# Design review: a minibinder against Gp087 from Waedenswilvirus

Target, Gp087 (the sequence may be one domain of it): MSQIQEVELSIEQAQALIKRGEQALKLADNKDFKELVLDGYLVNEASRLARLSADFTLDPQVRSEVLLMVQAIGCFHTYMRNIIRQGDMAKRDLTAAQETLQELHEEE

Starting binder, 88 residues: MRFTEEEREQLRALVNLLGSPGEMEVPIQQILDIVENGGDIDDLERAVDAYIEEEEEEAGDDPFDQVLIKALRPLRDLLEEIREEREQ

Modelled complex:
């Protein structure tokens, strides 16, 4: 694979990551998603479950199951943040790759 | 020990909201390490406050980062509650 072909592949890969990040931001801009998922699930329900998992009057097995639900919320939140972060990083990679491609074409 | 076992379990549950097991950001892992290793309330409060300040400076229009800041509120509330109980 030539240097030009390698840089063109990296551009395509960066563009795909940017698109995924844009999809996540568009989803998060939806009013129902904000209400039900961002505020409802990731903040209000998560806080309720975290406090419930530390309630020592509950059966220890029930507390363990609630803690798993708390961890699942954290995993989902991290998953979505990583998509957006990777998109943001890919914007910088795209700019660098486009400059490199232009330099390689000008050398020919 | 500076936190009771009950306090530590409550703090751990709230910190687990901030990340994924095995994939926690470095500042969140530092907070969790303080909780797990019996750090004191002053160390934990400083770590949480530093993280909130950093996130507020770095948060742009990303709604998931802004949700993270809101999710740190219950942790700060618990630390204030613990401090108030000890100052009685």

Every structure and every verdict on binding below was computed; nothing was measured in a laboratory.

## Helix 1 over A50 and A54, helix 4 beside L42

Trial 1 made the mutation Q10L in the binder's first helix, and the new design was predicted to bind better than the starting one. Q10 had rested against the target's A54. L10 still covered A54 and also reached A50 and R51, while the binder's E5 picked up a contact with the target's F56. A likely reason is that leucine, being nonpolar, suits a patch lined with alanines better than glutamine's polar amide does. L10 was carried forward.

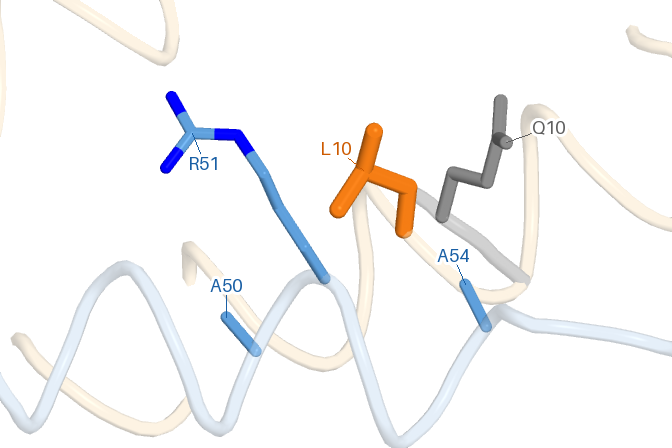
Q10L, with the old side chain in gray, the new one in orange and the target's A50, R51 and A54 in blue. Each close-up shows one of several predicted models, with close polar atoms joined by dashes; some don't hold up in repeat predictions, and the text doesn't count them.

Trial 2 made the mutation A71N in the binder's fourth helix. In silico it outperformed the best design so far by a wide margin. A71 had made no lasting contact with the target, whereas the side chain of N71 formed a hydrogen bond to the backbone of the target's L42. Nearby, the binder's V67 also came to rest on the target's V43. The gain probably came from the polar amide, which can form a hydrogen bond that alanine's methyl group cannot. N71 joined the best design.

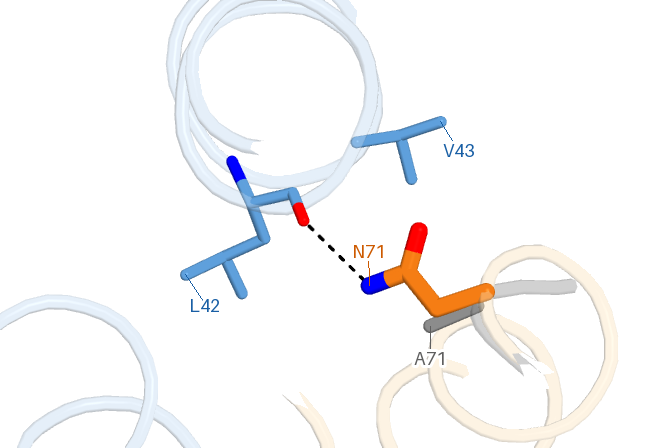
A71N beside the target's L42 and V43.

## The loop after helix 1, the F56 end and the F64 pocket

Trial 3 made the mutation E23D in the loop that follows the binder's first helix. It was predicted to be harmless, with binding about level with the best design so far, which stayed in place. E23 had made only slight contact with the target's T78 and N82, and D23 kept just the slight contact with N82. Both side chains are negatively charged and little was touching at this position, so a small effect is unsurprising.

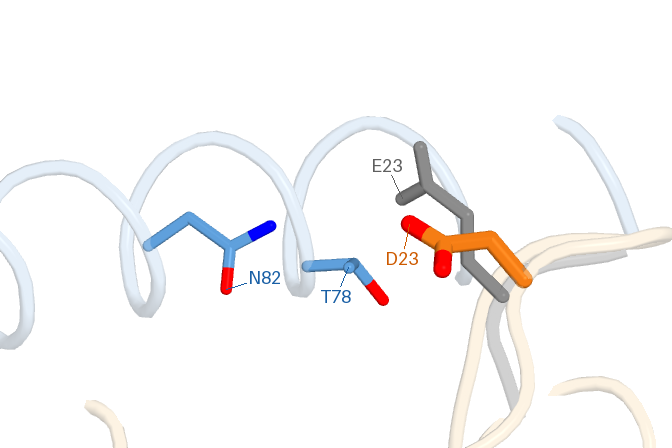
E23D near the target's T78 and N82.

Trial 4 made the mutation E5D near the start of the binder's first helix. Predicted binding was again about the same, and E5 was kept. Both side chains lay against the target's F56. Aspartate has the same charge as glutamate and is only slightly shorter, which probably explains why the swap made so little difference.

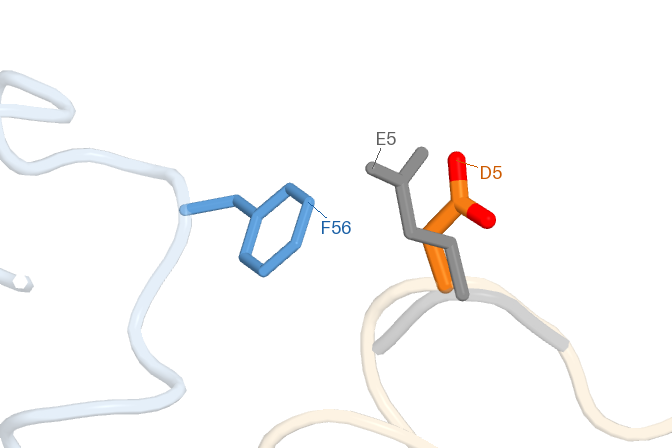
E5D against the target's F56.

Trial 5 combined four mutations: A13E in helix 1, E23L and E25D in the loop after it, and F64M at the start of helix 4. The combination was predicted to bind far worse than the best design so far, and it was dropped. F64 had filled a pocket formed by the target's A28, F33, L38, L42, H77, M80 and I84. M64 kept the backbone hydrogen bond to H77 and touched L38, M80, R81 and I84, but lost its packing against A28, F33, L42 and H77. E13 left A50 for L67, L23 lost the loop's slight contacts, and D25 kept its salt bridges with R81 and R85. Three other helix 1 residues, E5, L10 and L17, each lost a contact as well. The loss of a large aromatic ring from the pocket may have mattered most, but the four changes were never separated.

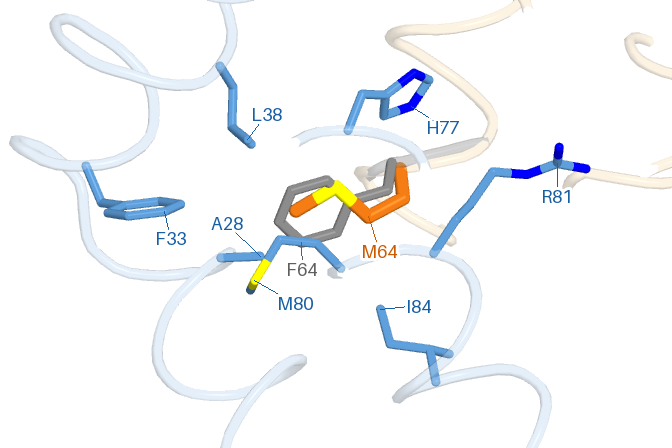
F64M among the target's A28, F33, L38, H77, M80, R81 and I84.

Trial 6 combined E6Q and N16L in helix 1 with G19A and S20A in the loop after it. Together they were predicted to bind better than the best design so far. The side chain of Q6 gained a hydrogen bond to the backbone of the target's A54 and stayed against F56. L16 kept N16's contact with Q71 and added L67. A19 touched the target as lightly as G19 had. A20 kept its contacts with C75 and T78 and its backbone hydrogen bond to T78, and gained a backbone-to-backbone hydrogen bond with G74. Some contacts made by L10 and L17 were lost in exchange. Leucine's nonpolar side chain plausibly suits L67 better than asparagine's, though the trial cannot say which mutation helped. All four were carried forward.

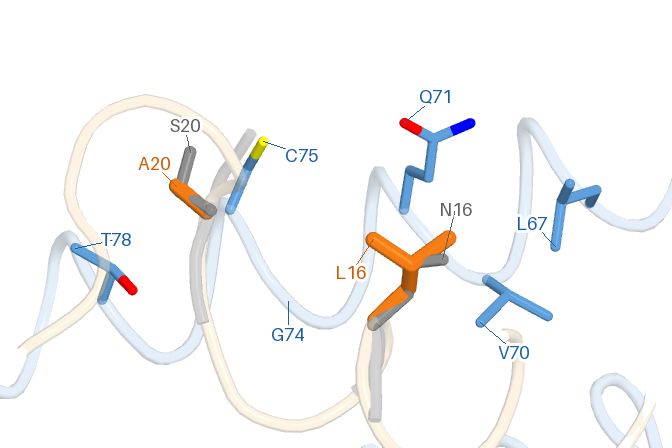
S20A and N16L near the target's L67, V70, Q71, G74, C75 and T78.

## The helix 4 face toward H77 and V43

Trial 7 made the mutation N71W, returning to the position in helix 4 changed in trial 2. It was predicted to bind worse than the best design so far, so N71 stayed. W71 still formed the side-chain hydrogen bond to the backbone of L42, and it spread over the target's L42, I73 and H77 while giving up V43. Elsewhere, L10 and L17 regained contacts, but L18 and A20 lost backbone hydrogen bonds to H77 and G74. Tryptophan's much larger size may have forced these shifts; the count of gains and losses does not settle it.

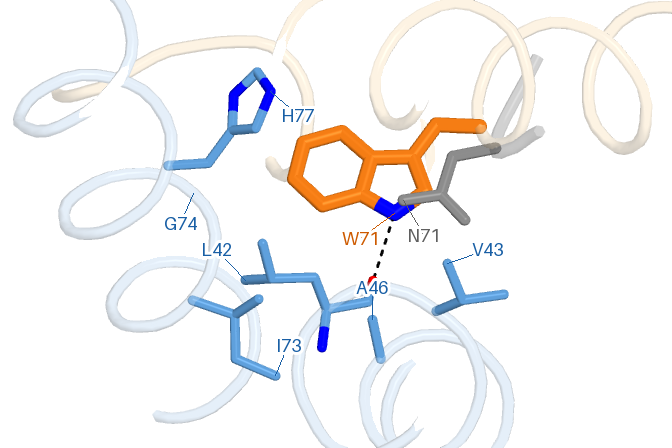
N71W among the target's L42, V43, A46, I73, G74 and H77.

Trial 8 made the mutation L68Y, also in helix 4. Predicted binding was about the same, and the best design so far was left unchanged. L68 had only grazed the target's H77 and R81, while Y68 settled firmly against both. At the same time, Q6, L10 and L17 gained contacts in helix 1, but L18 and A20 lost backbone hydrogen bonds to the target. The larger aromatic side chain offers more surface to H77 and R81, and the lost hydrogen bonds may have offset that.

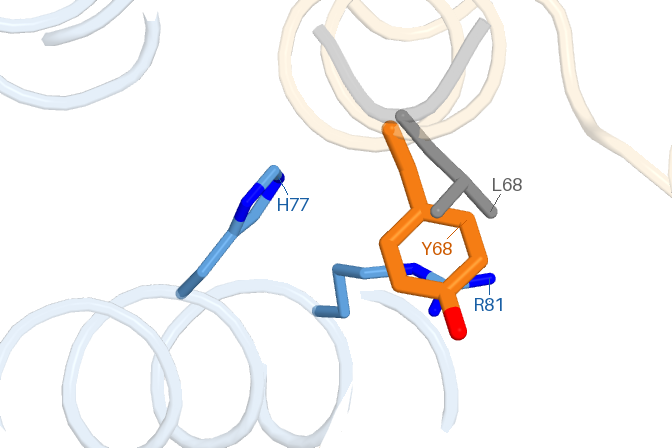
L68Y against the target's H77 and R81.

## Helix 1 near A46, and the edge along R81

Trial 9 made the mutation L17A near the end of the binder's first helix. It was predicted to be harmless, neither helping nor hurting, and L17 remained. L17 had rested on the target's A46. The much smaller A17 made only glancing contact with A46, V70, I73 and G74, while the binder's L10 gained A50. That new contact might have made up for the lost bulk.

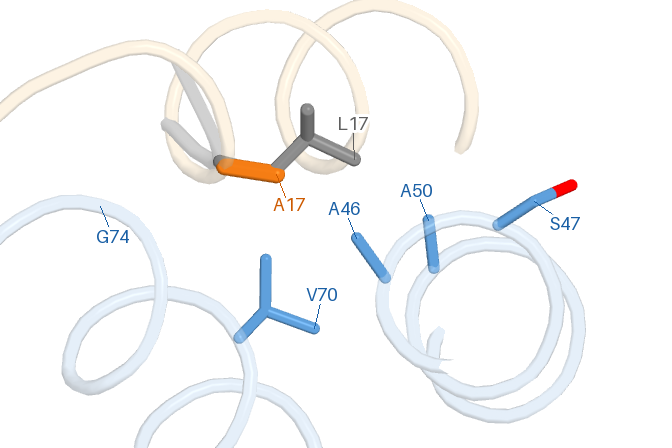
L17A near the target's A46, S47, A50, V70 and G74.

Trial 10 combined E5Q and L14F in helix 1 with P63Q and D65A in helix 4. The set was predicted to bind about as well as the best design so far, and none of it was adopted. Q5 stayed on the target's F56. F14 kept A50 and added S47 and R51, and Q63 kept A28 and added K34 and L38. A65, which has no charge, lost D65's salt bridge with R81. New contacts may have balanced that loss, but the mutations were tested only together.

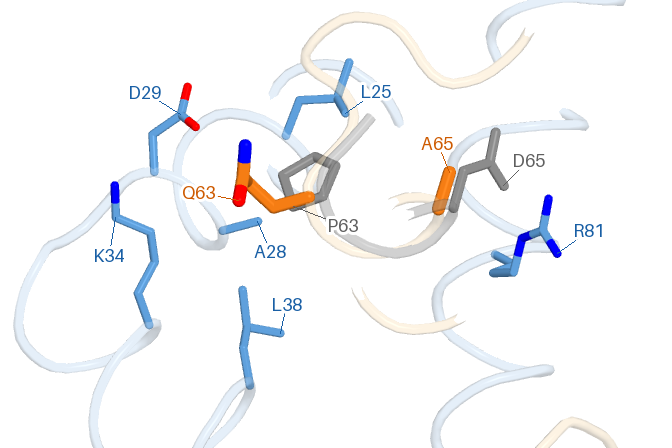
P63Q and D65A near the target's L25, A28, D29, K34, L38 and R81.

Trial 11 made the mutation R8K in helix 1. Predicted binding did not noticeably change, and R8 was kept. Neither side chain made a lasting contact with the target, and both carry a positive charge, so there was little reason to expect a difference.

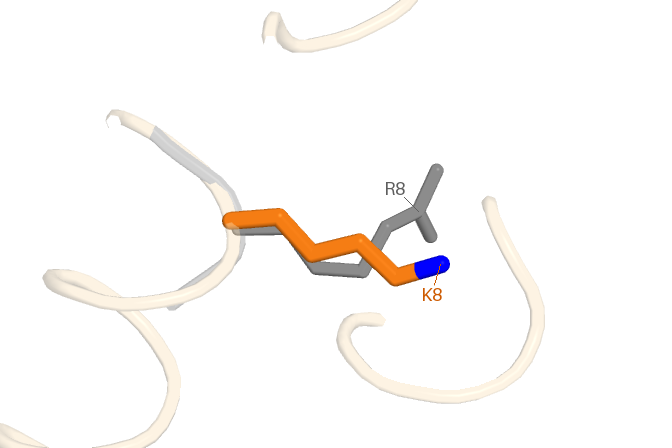
R8K, with no target residue close enough to be drawn.

## Helix 4 again: positions 67, 68 and 74

Trial 12 combined V67A, L68Y and P74I, all in the binder's fourth helix. Together they were predicted to bind better than the best design so far, and they replaced it. V67 had been packed against the target's L38, L42, V43 and H77; A67 kept only light contact with L38, V43 and H77. Y68 again lay against H77 and R81, and I74 lightly touched V43 and S47, where P74 had touched nothing. Since L68Y alone had made no clear difference in trial 8, the gain seems to need at least one of the other two mutations. One possibility is that the smaller A67 eased the fit of the larger Y68, but the contacts do not prove it.

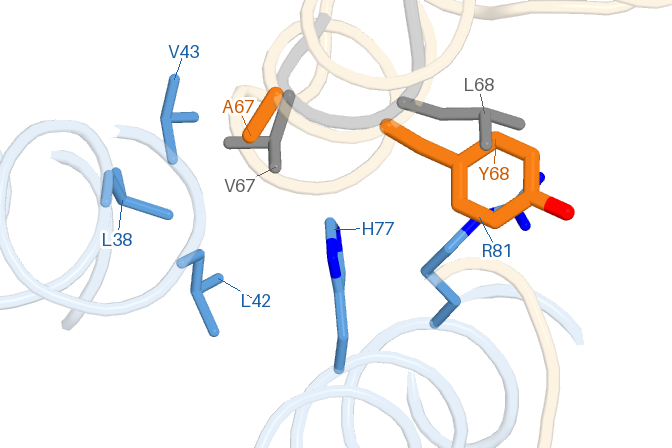
V67A and L68Y among the target's L38, L42, V43, H77 and R81.

## Both helices and the loop between their contacts

Trial 13 combined A13R in helix 1, A20V and E25D in the loop, and P63M in helix 4. It was predicted to bind far worse than the best design so far and was rejected. R13 touched the target's A50, S53, A54 and L67, more residues than A13 had. V20 kept C75 and T78, D25 lost the salt bridge with R85, and M63 kept L38 but lost A28. Q6 and L16 each lost a contact too. A large, charged arginine probably suits this mostly nonpolar patch poorly despite its extra contacts, but the blame cannot be assigned to one mutation.

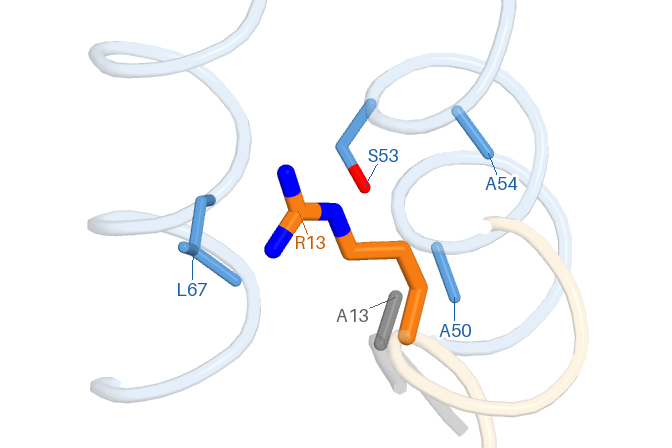
A13R near the target's A50, S53, A54 and L67.

Trial 14 made the mutation D65W in helix 4. Its predicted binding matched that of the best design so far, which was retained. D65 had formed a salt bridge with the target's R81, and the uncharged W65 only brushed against that residue. This salt bridge therefore seems to contribute little to the prediction.

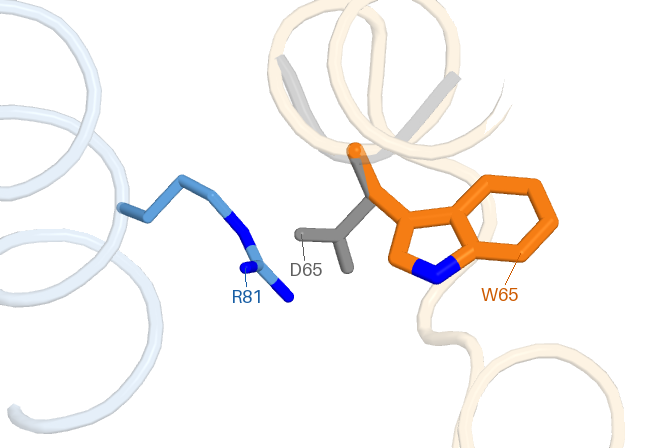
D65W beside the target's R81.

Trial 15 made the mutation E9A in helix 1. It was predicted to be harmless, and E9 stayed. Both side chains touched the target's A54 and F56, although Q6 lost its packing against A54. Glutamate's charge seems to add little here, since the uncharged alanine kept the same neighbors.

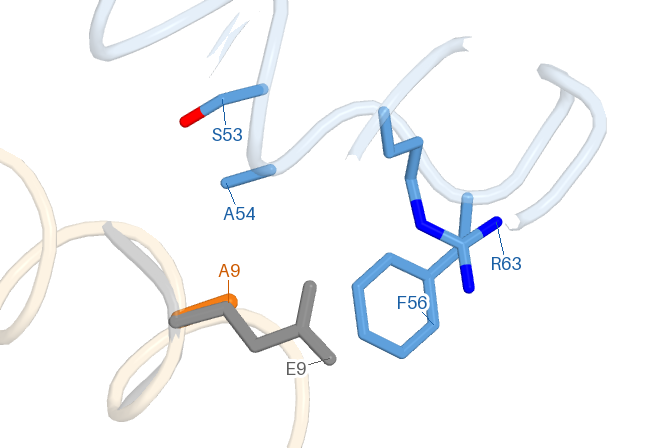
E9A near the target's S53, A54, F56 and R63.

Trial 16 combined D62V in the loop before helix 4 with F64D and N71H in the helix itself. The combination was predicted to be severely harmful, and the best design so far stood. D64 lost F64's packing throughout the pocket and its backbone hydrogen bond to H77, leaving only a faint contact with I84. V62 made only light contacts with L25, I84 and D88. H71 kept the side-chain hydrogen bond to the backbone of L42 and rested on L42 and V43. Placing a charged side chain where an aromatic ring had filled a greasy pocket is the likeliest cause, though three mutations changed at once.

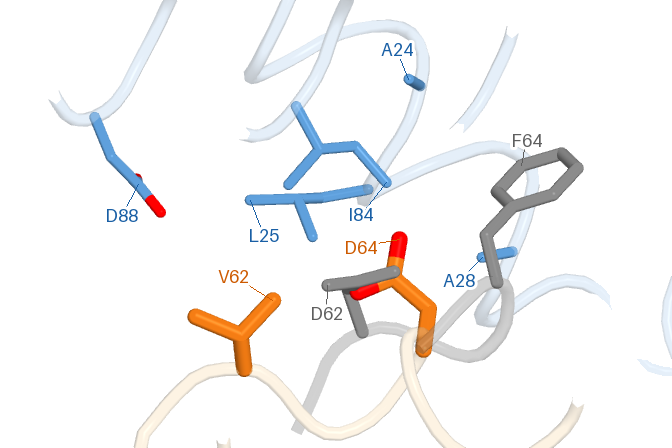
F64D and D62V, with the old binder laid onto the new pose, near the target's A24, L25, A28, I84 and D88.

## The complete interface

The best design overall was the one from trial 12. It is predicted to bind far better than the starting binder, and its modelled interface is a confident one.

Final binder: MRFTEQERELLRALVLLLAAPGEMEVPIQQILDIVENGGDIDDLERAVDAYIEEEEEEAGDDPFDQAYIKNLRILRDLLEEIREEREQ

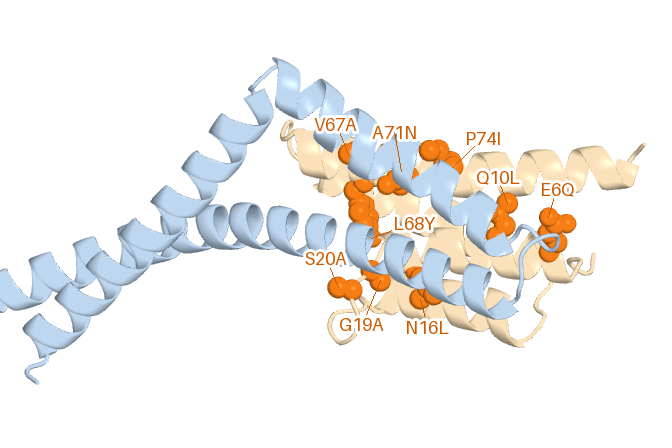
The whole final complex, with the target in pale blue, the binder in pale orange and the side chains that differ from the start as orange spheres.

## What this target wants from a binder

The predictions favor a large aromatic side chain at position 64, filling the pocket between the target's A28, F33, L38, L42, H77, M80 and I84. Methionine and aspartate there both appeared in combinations that fared far worse, though neither was tested alone.

At position 71, they favor a modest polar side chain that can form a hydrogen bond to the backbone of L42. Asparagine brought a large predicted gain by itself. Tryptophan kept that bond and still did worse, so the bond alone is not enough.

Along helix 1, the nonpolar strip of A50, A54 and L67 favors leucine at position 10 and probably at 16. Position 13 is best left small: glutamate and arginine there both came with large predicted losses, always alongside other mutations. Glutamine at 6 and alanines at 19 and 20 belonged to a helpful set, but their separate shares are unknown. Likewise, tyrosine at 68 is favored together with alanine at 67 and isoleucine at 74, not on its own.

Charge matters less at the edges. Losing the salt bridge from position 65 to R81 made no clear difference, and single conservative changes at 5, 8 and 23 were harmless, as was alanine at 9 or 17. Position 25 deserves more caution, because aspartate there appeared in two failing combinations, only one of which lost its salt bridge.

The main things to avoid are emptying the F64 pocket, putting charge into it, and crowding position 71.